User: The target is gamma-L-glutamyl-butirosin B gamma-glutamyl cyclotransferase from Planctomycetaceae: MFMNKRLPLFVFGTLRRGEVNHHYLAGRYERMIPATLAEYAVVDELMIDRVPGEKVSGELYFLRTDIYDDTMRHCDDLEEIPPGEIKGEWYERREVVVDTAEGEVTAWAYVAPD

The starting binder is a nanobody, numbered sequentially along its chain: AVQLQASGGGFVQPGGSLRLSCAASGFIEGDRSSNWFRQAPGKEREFVSEILLKSGSTYYADSVKGRFTISRDNSKNTVYLQMNSLRAEDTATYYCAKFGRRAGGSRAEVYWGQGTQVTVSS

Predicted complex (target, then binder):
Amino acid sequence: MFMNKRLPLFVFGTLRRGEVNHHYLAGRYERMIPATLAEYAVVDELMIDRVPGEKVSGELYFLRTDIYDDTMRHCDDLEEIPPGEIKGEWYERREVVVDTAEGEVTAWAYVAPD
Amino acid sequence: AVQLQASGGGFVQPGGSLRLSCAASGFIEGDRSSNWFRQAPGKEREFVSEILLKSGSTYYADSVKGRFTISRDNSKNTVYLQMNSLRAEDTATYYCAKFGRRAGGSRAEVYWGQGTQVTVSS
């Protein structure tokens, strides 16, 4: 279990509403709002990485607190991040700041590892 | 290119069982997961089950937990869905799908099989 902050989750790809992996989040969040992650770009259809001047549109999920850790463990499993880790072979779960209509929000995102 | 062959659908009485198969031909670079989805007439396609290649973890929609079991046979490159305790609400066309990942690829590839009909009726 990752012991850090229980941040909302920013998603841009297959976890989004209407996408093939959304079942990892469906019924497991309290609310979702649109969000934009500045200074990142989609560099291949399943990955984002830092690119100055670019932005990625996505969705910010405020997960149900009673099952937060389970939901995040499942998402980490999908992204092939081992238990107790924050970085896997393909993705890193990183704290980012996203822009929303409600202001800036600190969130988790799956991004290209450094 | 990858081709998926779904089979095993049919007619069954409530409470009965069916086993669906999804055989894949061809190589998927960075093979990640195999999924079952279903769609009943007039409804949106819905997730049924998933098995992840690397961890072996399985996931199920709440409506099928405890009744359906996804499994795979890597030697045959085939994924199965064992459906027990079938109900009328399980009537649908069932589709298998696989996700792959290509190193340096420009696009995620989702490969869909043709559907197989499951009808649960007295």

Where does it sit?

Expert: Its CDR2 lies against the target's helical residues H23, Y24, H74, D77 and L78, while CDR3 reaches target loops at V20, N21, E45, L46, E80 and W90. All structures and binding outcomes here come from computation, not measurement. Each step is compared with the reference, the best design so far.

User: Does S55K/S106N improve binding?

Expert: No, predicted binding is far worse. Binder S55 hydrogen-bonds to target D77, and S106 grazes target E45. The variant cannot be placed reliably, so its new contacts are unknown.

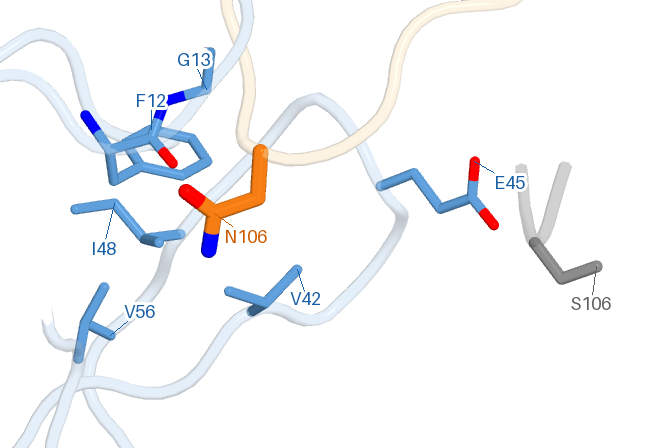
S106N overlaid on the earlier pose near target G13 and E45, with the old side chain gray, the new one orange and target residues blue. These views use one predicted model apiece and draw its polar contacts as dashes; the discussion ignores those that don't recur across predictions.

User: What's the likely effect of Y59W/R101K?

Expert: Likely a loss in predicted binding. Binder Y59 rests on target Y24 and H74 and hydrogen-bonds to D77; R101 pairs with target E80 and touches W90. No dependable pose emerges, but either substitution could disturb that polar geometry.

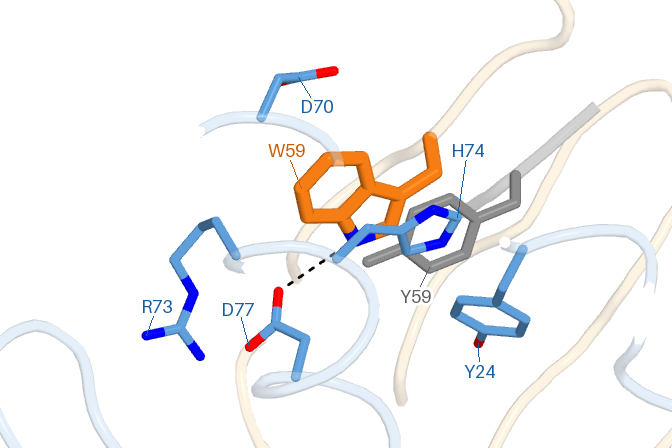
Y59W beside target Y24, H74 and D77.

User: Does L52V strengthen binding?

Expert: No, computed binding gets weaker, and the pose is uncertain. Binder L52 lies against target D77 and L78, which the shorter valine may struggle to reach.

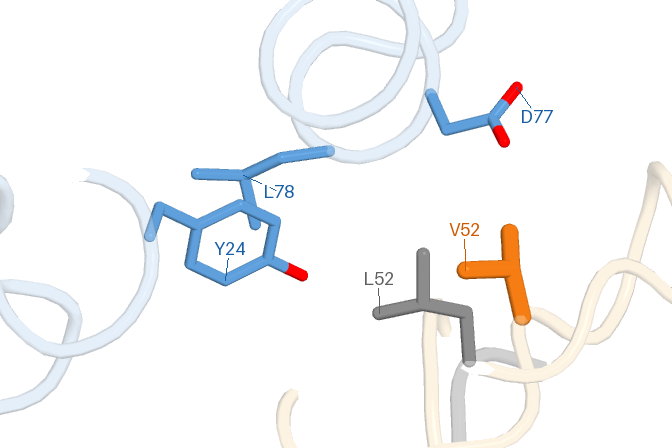
L52V beside target Y24, D77 and L78.

User: Does L52R/G105R undermine what the reference does well?

Expert: Yes, predicted binding falls, with no trustworthy pose. Arginine may suit the greasy contact with target L78 poorly, or crowd the spot where binder G105 skims target D44.

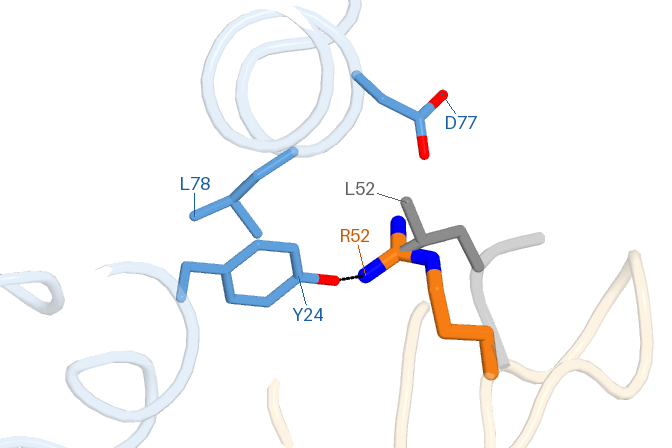
L52R beside target Y24, D77 and L78.

User: In the model, does E50R/A108N tighten or loosen the complex?

Expert: It loosens it greatly, leaving the placement unresolved. Binder E50 hydrogen-bonds to target H23 and Y24, and A108 touches target L46. Replacing an acceptor with a long, positive donor plausibly breaks those bonds, though A108N may contribute.

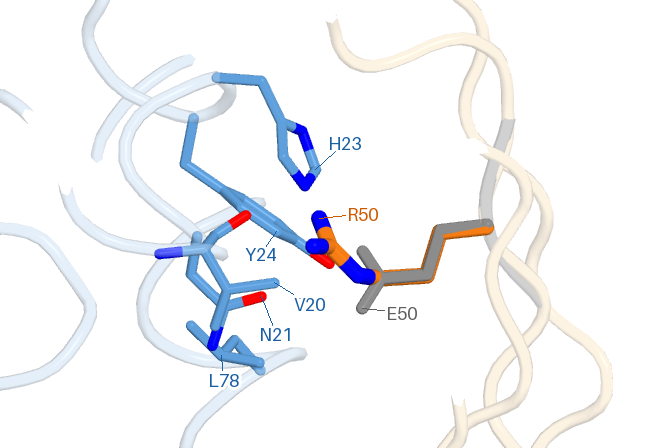
E50R overlaid on the earlier pose near target H23 and Y24.

User: What's the binding outcome of F99K?

Expert: A predicted improvement, making this the reference. Binder F99 lies against target T14, V20 and N21; lysine keeps the V20 contact and hydrogen-bonds to N21 and H23. The pose also shifts, parting binder F37 from target V20 and binder A108 from target L46, so the new bonds may not be the cause.

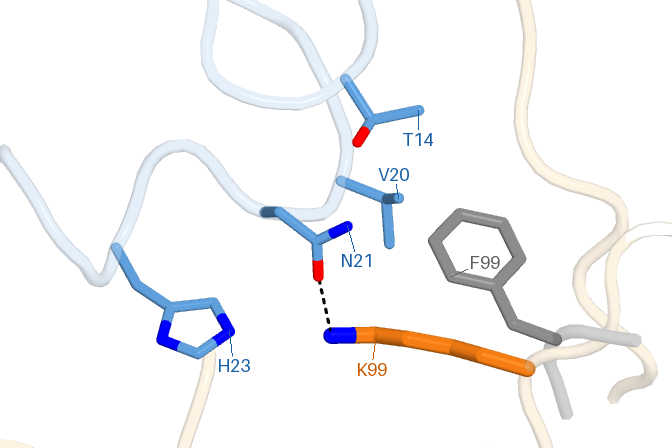
F99K among target T14, V20, N21 and H23.

User: Does K99L improve binding?

Expert: No, it's predicted to be roughly neutral, so K99 stays. Leucine keeps target V20 but gives up both hydrogen bonds, and binder R32 loses a salt bridge to target E80. Renewed packing by binder F37 and L52 may compensate.

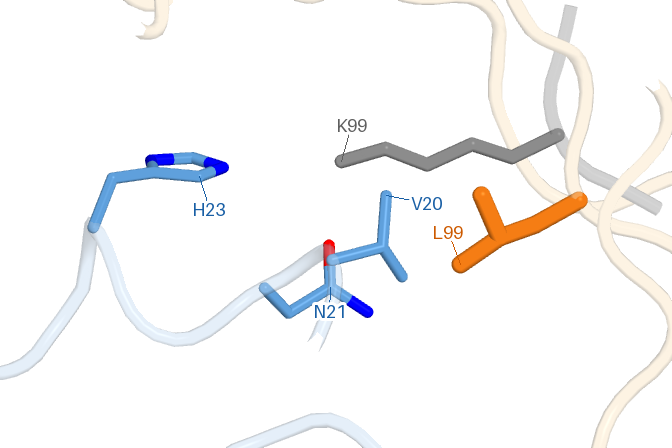
K99L beside target V20, N21 and H23.

User: What's the likely effect of L52F?

Expert: Likely a gain in modelled binding, and F52 joins the reference. Leucine touches only target D77 in the current pose, whereas phenylalanine spans Y24, H74, D77 and L78. The broad ring probably covers this helical surface better. Binder E50 also gains a hydrogen bond to target H74.

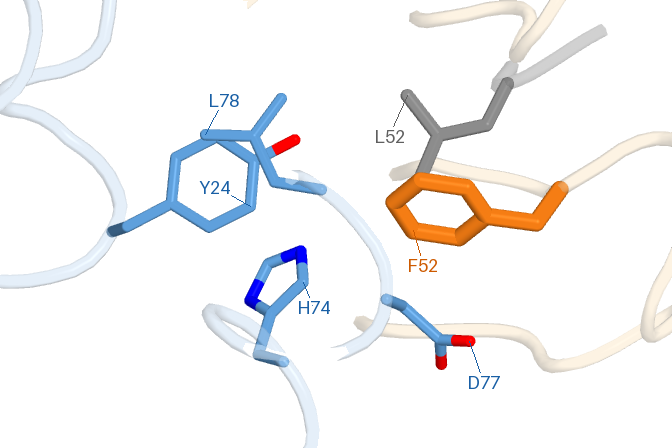
L52F among target Y24, H74, D77 and L78.

User: Does R32L/R107A strengthen binding?

Expert: Yes, predicted binding strengthens, and both carry forward. Binder R32's salt bridge to target E80 and backbone bond to L78 give way to leucine packing against E80. Binder position 107 trades a salt bridge with target E45 for contact with L46. Binder R101 now bonds to the target's L78 backbone and pairs with E79, perhaps making up for the departed arginines.

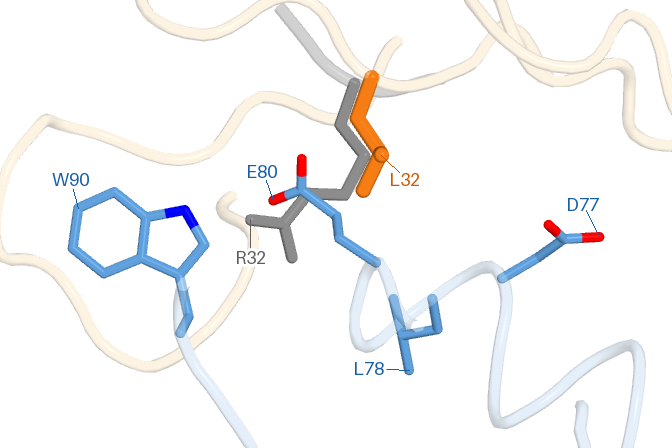
R32L near target L78, E80 and W90.

User: Does S57G/V110Y undermine the reference?

Expert: No, it builds on it in the prediction and becomes the reference. Binder Y110 keeps valine's contact with target V20 and adds a hydrogen bond to N21, while position 57 only brushes target D77 either way. Binder S55 regains its bond to D77, and K99 loses those to target N21 and H23. Neither substitution can be credited alone.

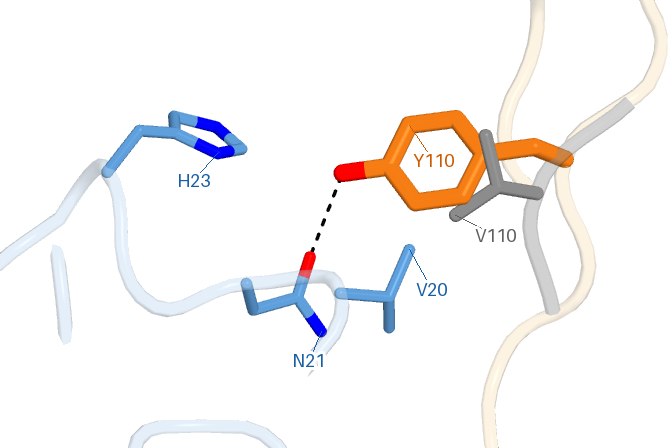
V110Y beside target V20, N21 and H23.

User: Does L32G/S106L tighten or loosen the modelled complex?

Expert: It loosens it. Glycine gives up binder L32's contact with target E80, while L106 settles against target G13 and E45, where serine hardly reached. The pose shifts and CDR3 gains other contacts, so contacts alone don't explain the loss.

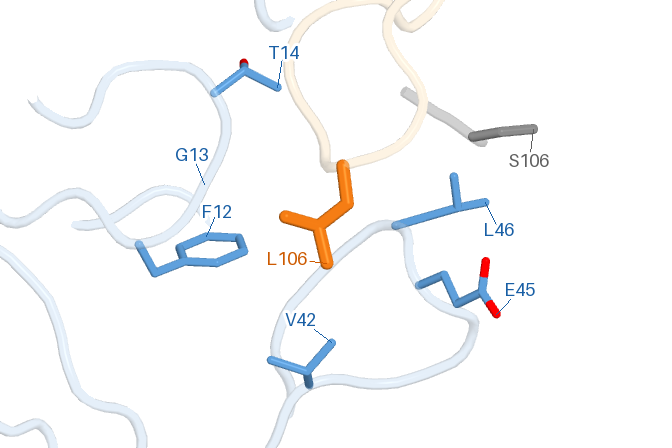
S106L near target G13 and E45, with the old binder overlaid on the new pose.

User: What's the binding outcome of K99W?

Expert: No meaningful predicted shift, so K99 remains. A hydrogen bond to target Y24 is exchanged for packing against L78. As with leucine, this suggests the positive charge is dispensable.

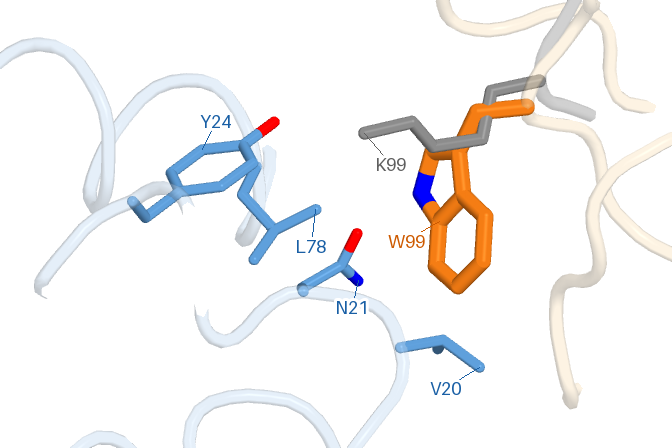
K99W among target V20, N21, Y24 and L78.

User: Does F52Y/Y59T improve binding?

Expert: No, computed binding is much worse, with no reliable pose. Binder F52 covers target H74, D77 and L78, and Y59 lies along R73, H74 and D77, bonding to D77 and the R73 backbone. Threonine probably cannot span that stretch, and an added hydroxyl at 52 may fit poorly.

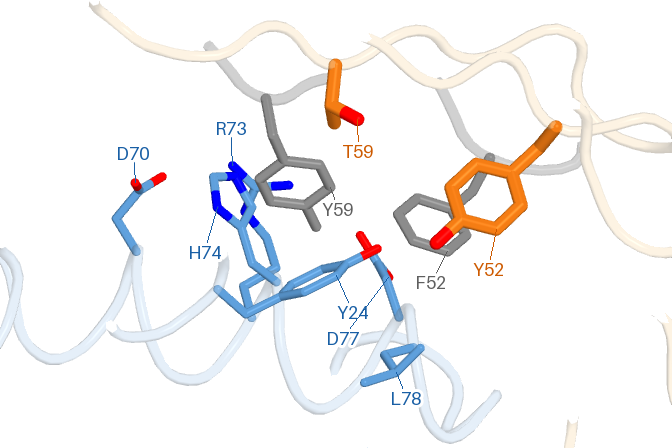
F52Y/Y59T near target R73, H74, D77 and L78.

User: What's the likely effect of E50L/K99V?

Expert: Likely a large loss in predicted binding, and the placement is unclear. Binder E50 hydrogen-bonds to target Y24 and H74, and K99 to Y24; neither new side chain can. Since position 99 tolerates other nonpolar residues, E50L is the stronger suspect, though it isn't isolated.

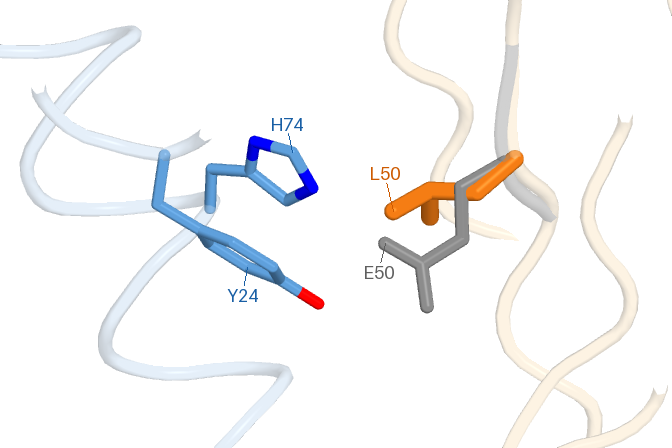
E50L overlaid on the earlier pose near target Y24 and H74.

User: Does E50D/S55T strengthen binding?

Expert: No, expected binding stays about the same, and the reference stands. Binder D50 keeps the bond to target H74 but not Y24, while T55 preserves serine's bond to target D77 and contact with P83. Retaining the carboxylate and hydroxyl seems sufficient.

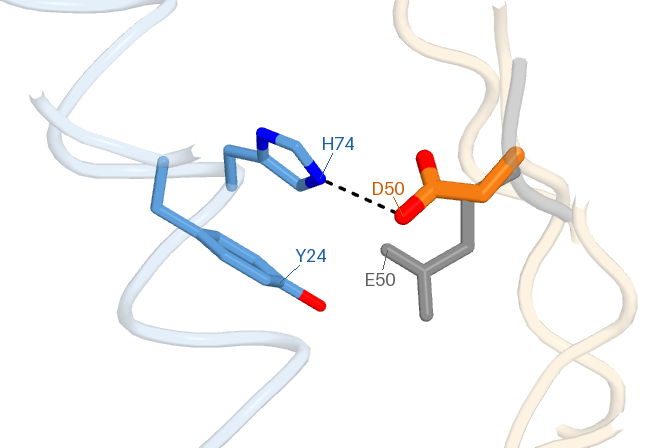
E50D beside target Y24 and H74.

User: Does F52L/A107H undermine the reference?

Expert: Yes, severely, in the prediction. Binder L52 keeps target D77 but loses H74 and L78, while H107 touches target L46 as alanine does. Bonds from binder S55 to target D77 and from Y59 to the target's R73 backbone also vanish. This points toward the missing ring, without clearing histidine.

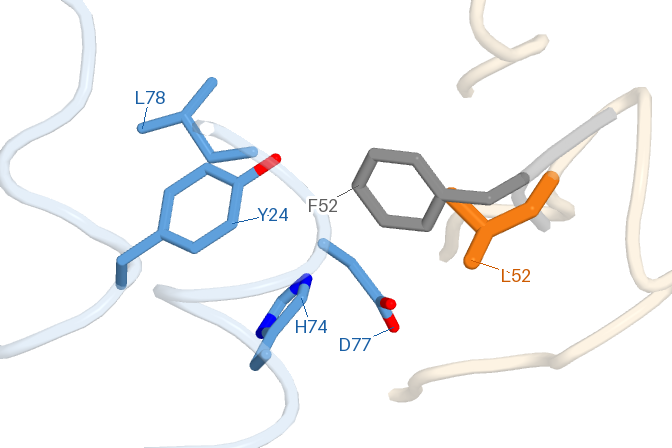
F52L among target Y24, H74, D77 and L78.

User: Which design comes out best?

Expert: The one carrying R32L/L52F/S57G/F99K/R107A/V110Y, predicted to bind far better than the start, with a confidently modelled interface: AVQLQASGGGFVQPGGSLRLSCAASGFIEGDLSSNWFRQAPGKEREFVSEIFLKSGGTYYADSVKGRFTISRDNSKNTVYLQMNSLRAEDTATYYCAKKGRRAGGSAAEYYWGQGTQVTVSS

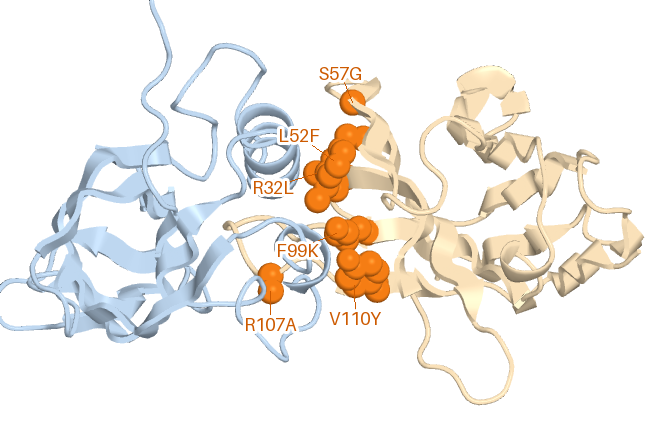
The final complex, with the target pale blue, the binder pale orange and side chains that differ from the start as orange spheres.

User: What does this target want from a binder?

Expert: The predictions favor a CDR2 fitted to the target's helices: phenylalanine at binder 52 over target H74, D77 and L78, an acid at 50 facing H74, a small hydroxyl side chain at 55 for D77, and tyrosine at 59 along R73 to D77. Of these, only position 52 is isolated by single substitutions.

Around that core, the favored design sets binder L32 and R101 against target E80, A107 against target L46, and Y110 against target V20 and N21. Binder 99 does better as lysine than phenylalanine, though leucine and tryptophan keep pace with lysine.

The predictions argue against shrinking binder 52 and, less certainly because the substitutions come paired, against removing the acid at 50, placing lysine at 55 or replacing Y59. Positive residues are no automatic gain near this target's acidic side chains; fit and well-placed hydrogen bonds appear to matter more.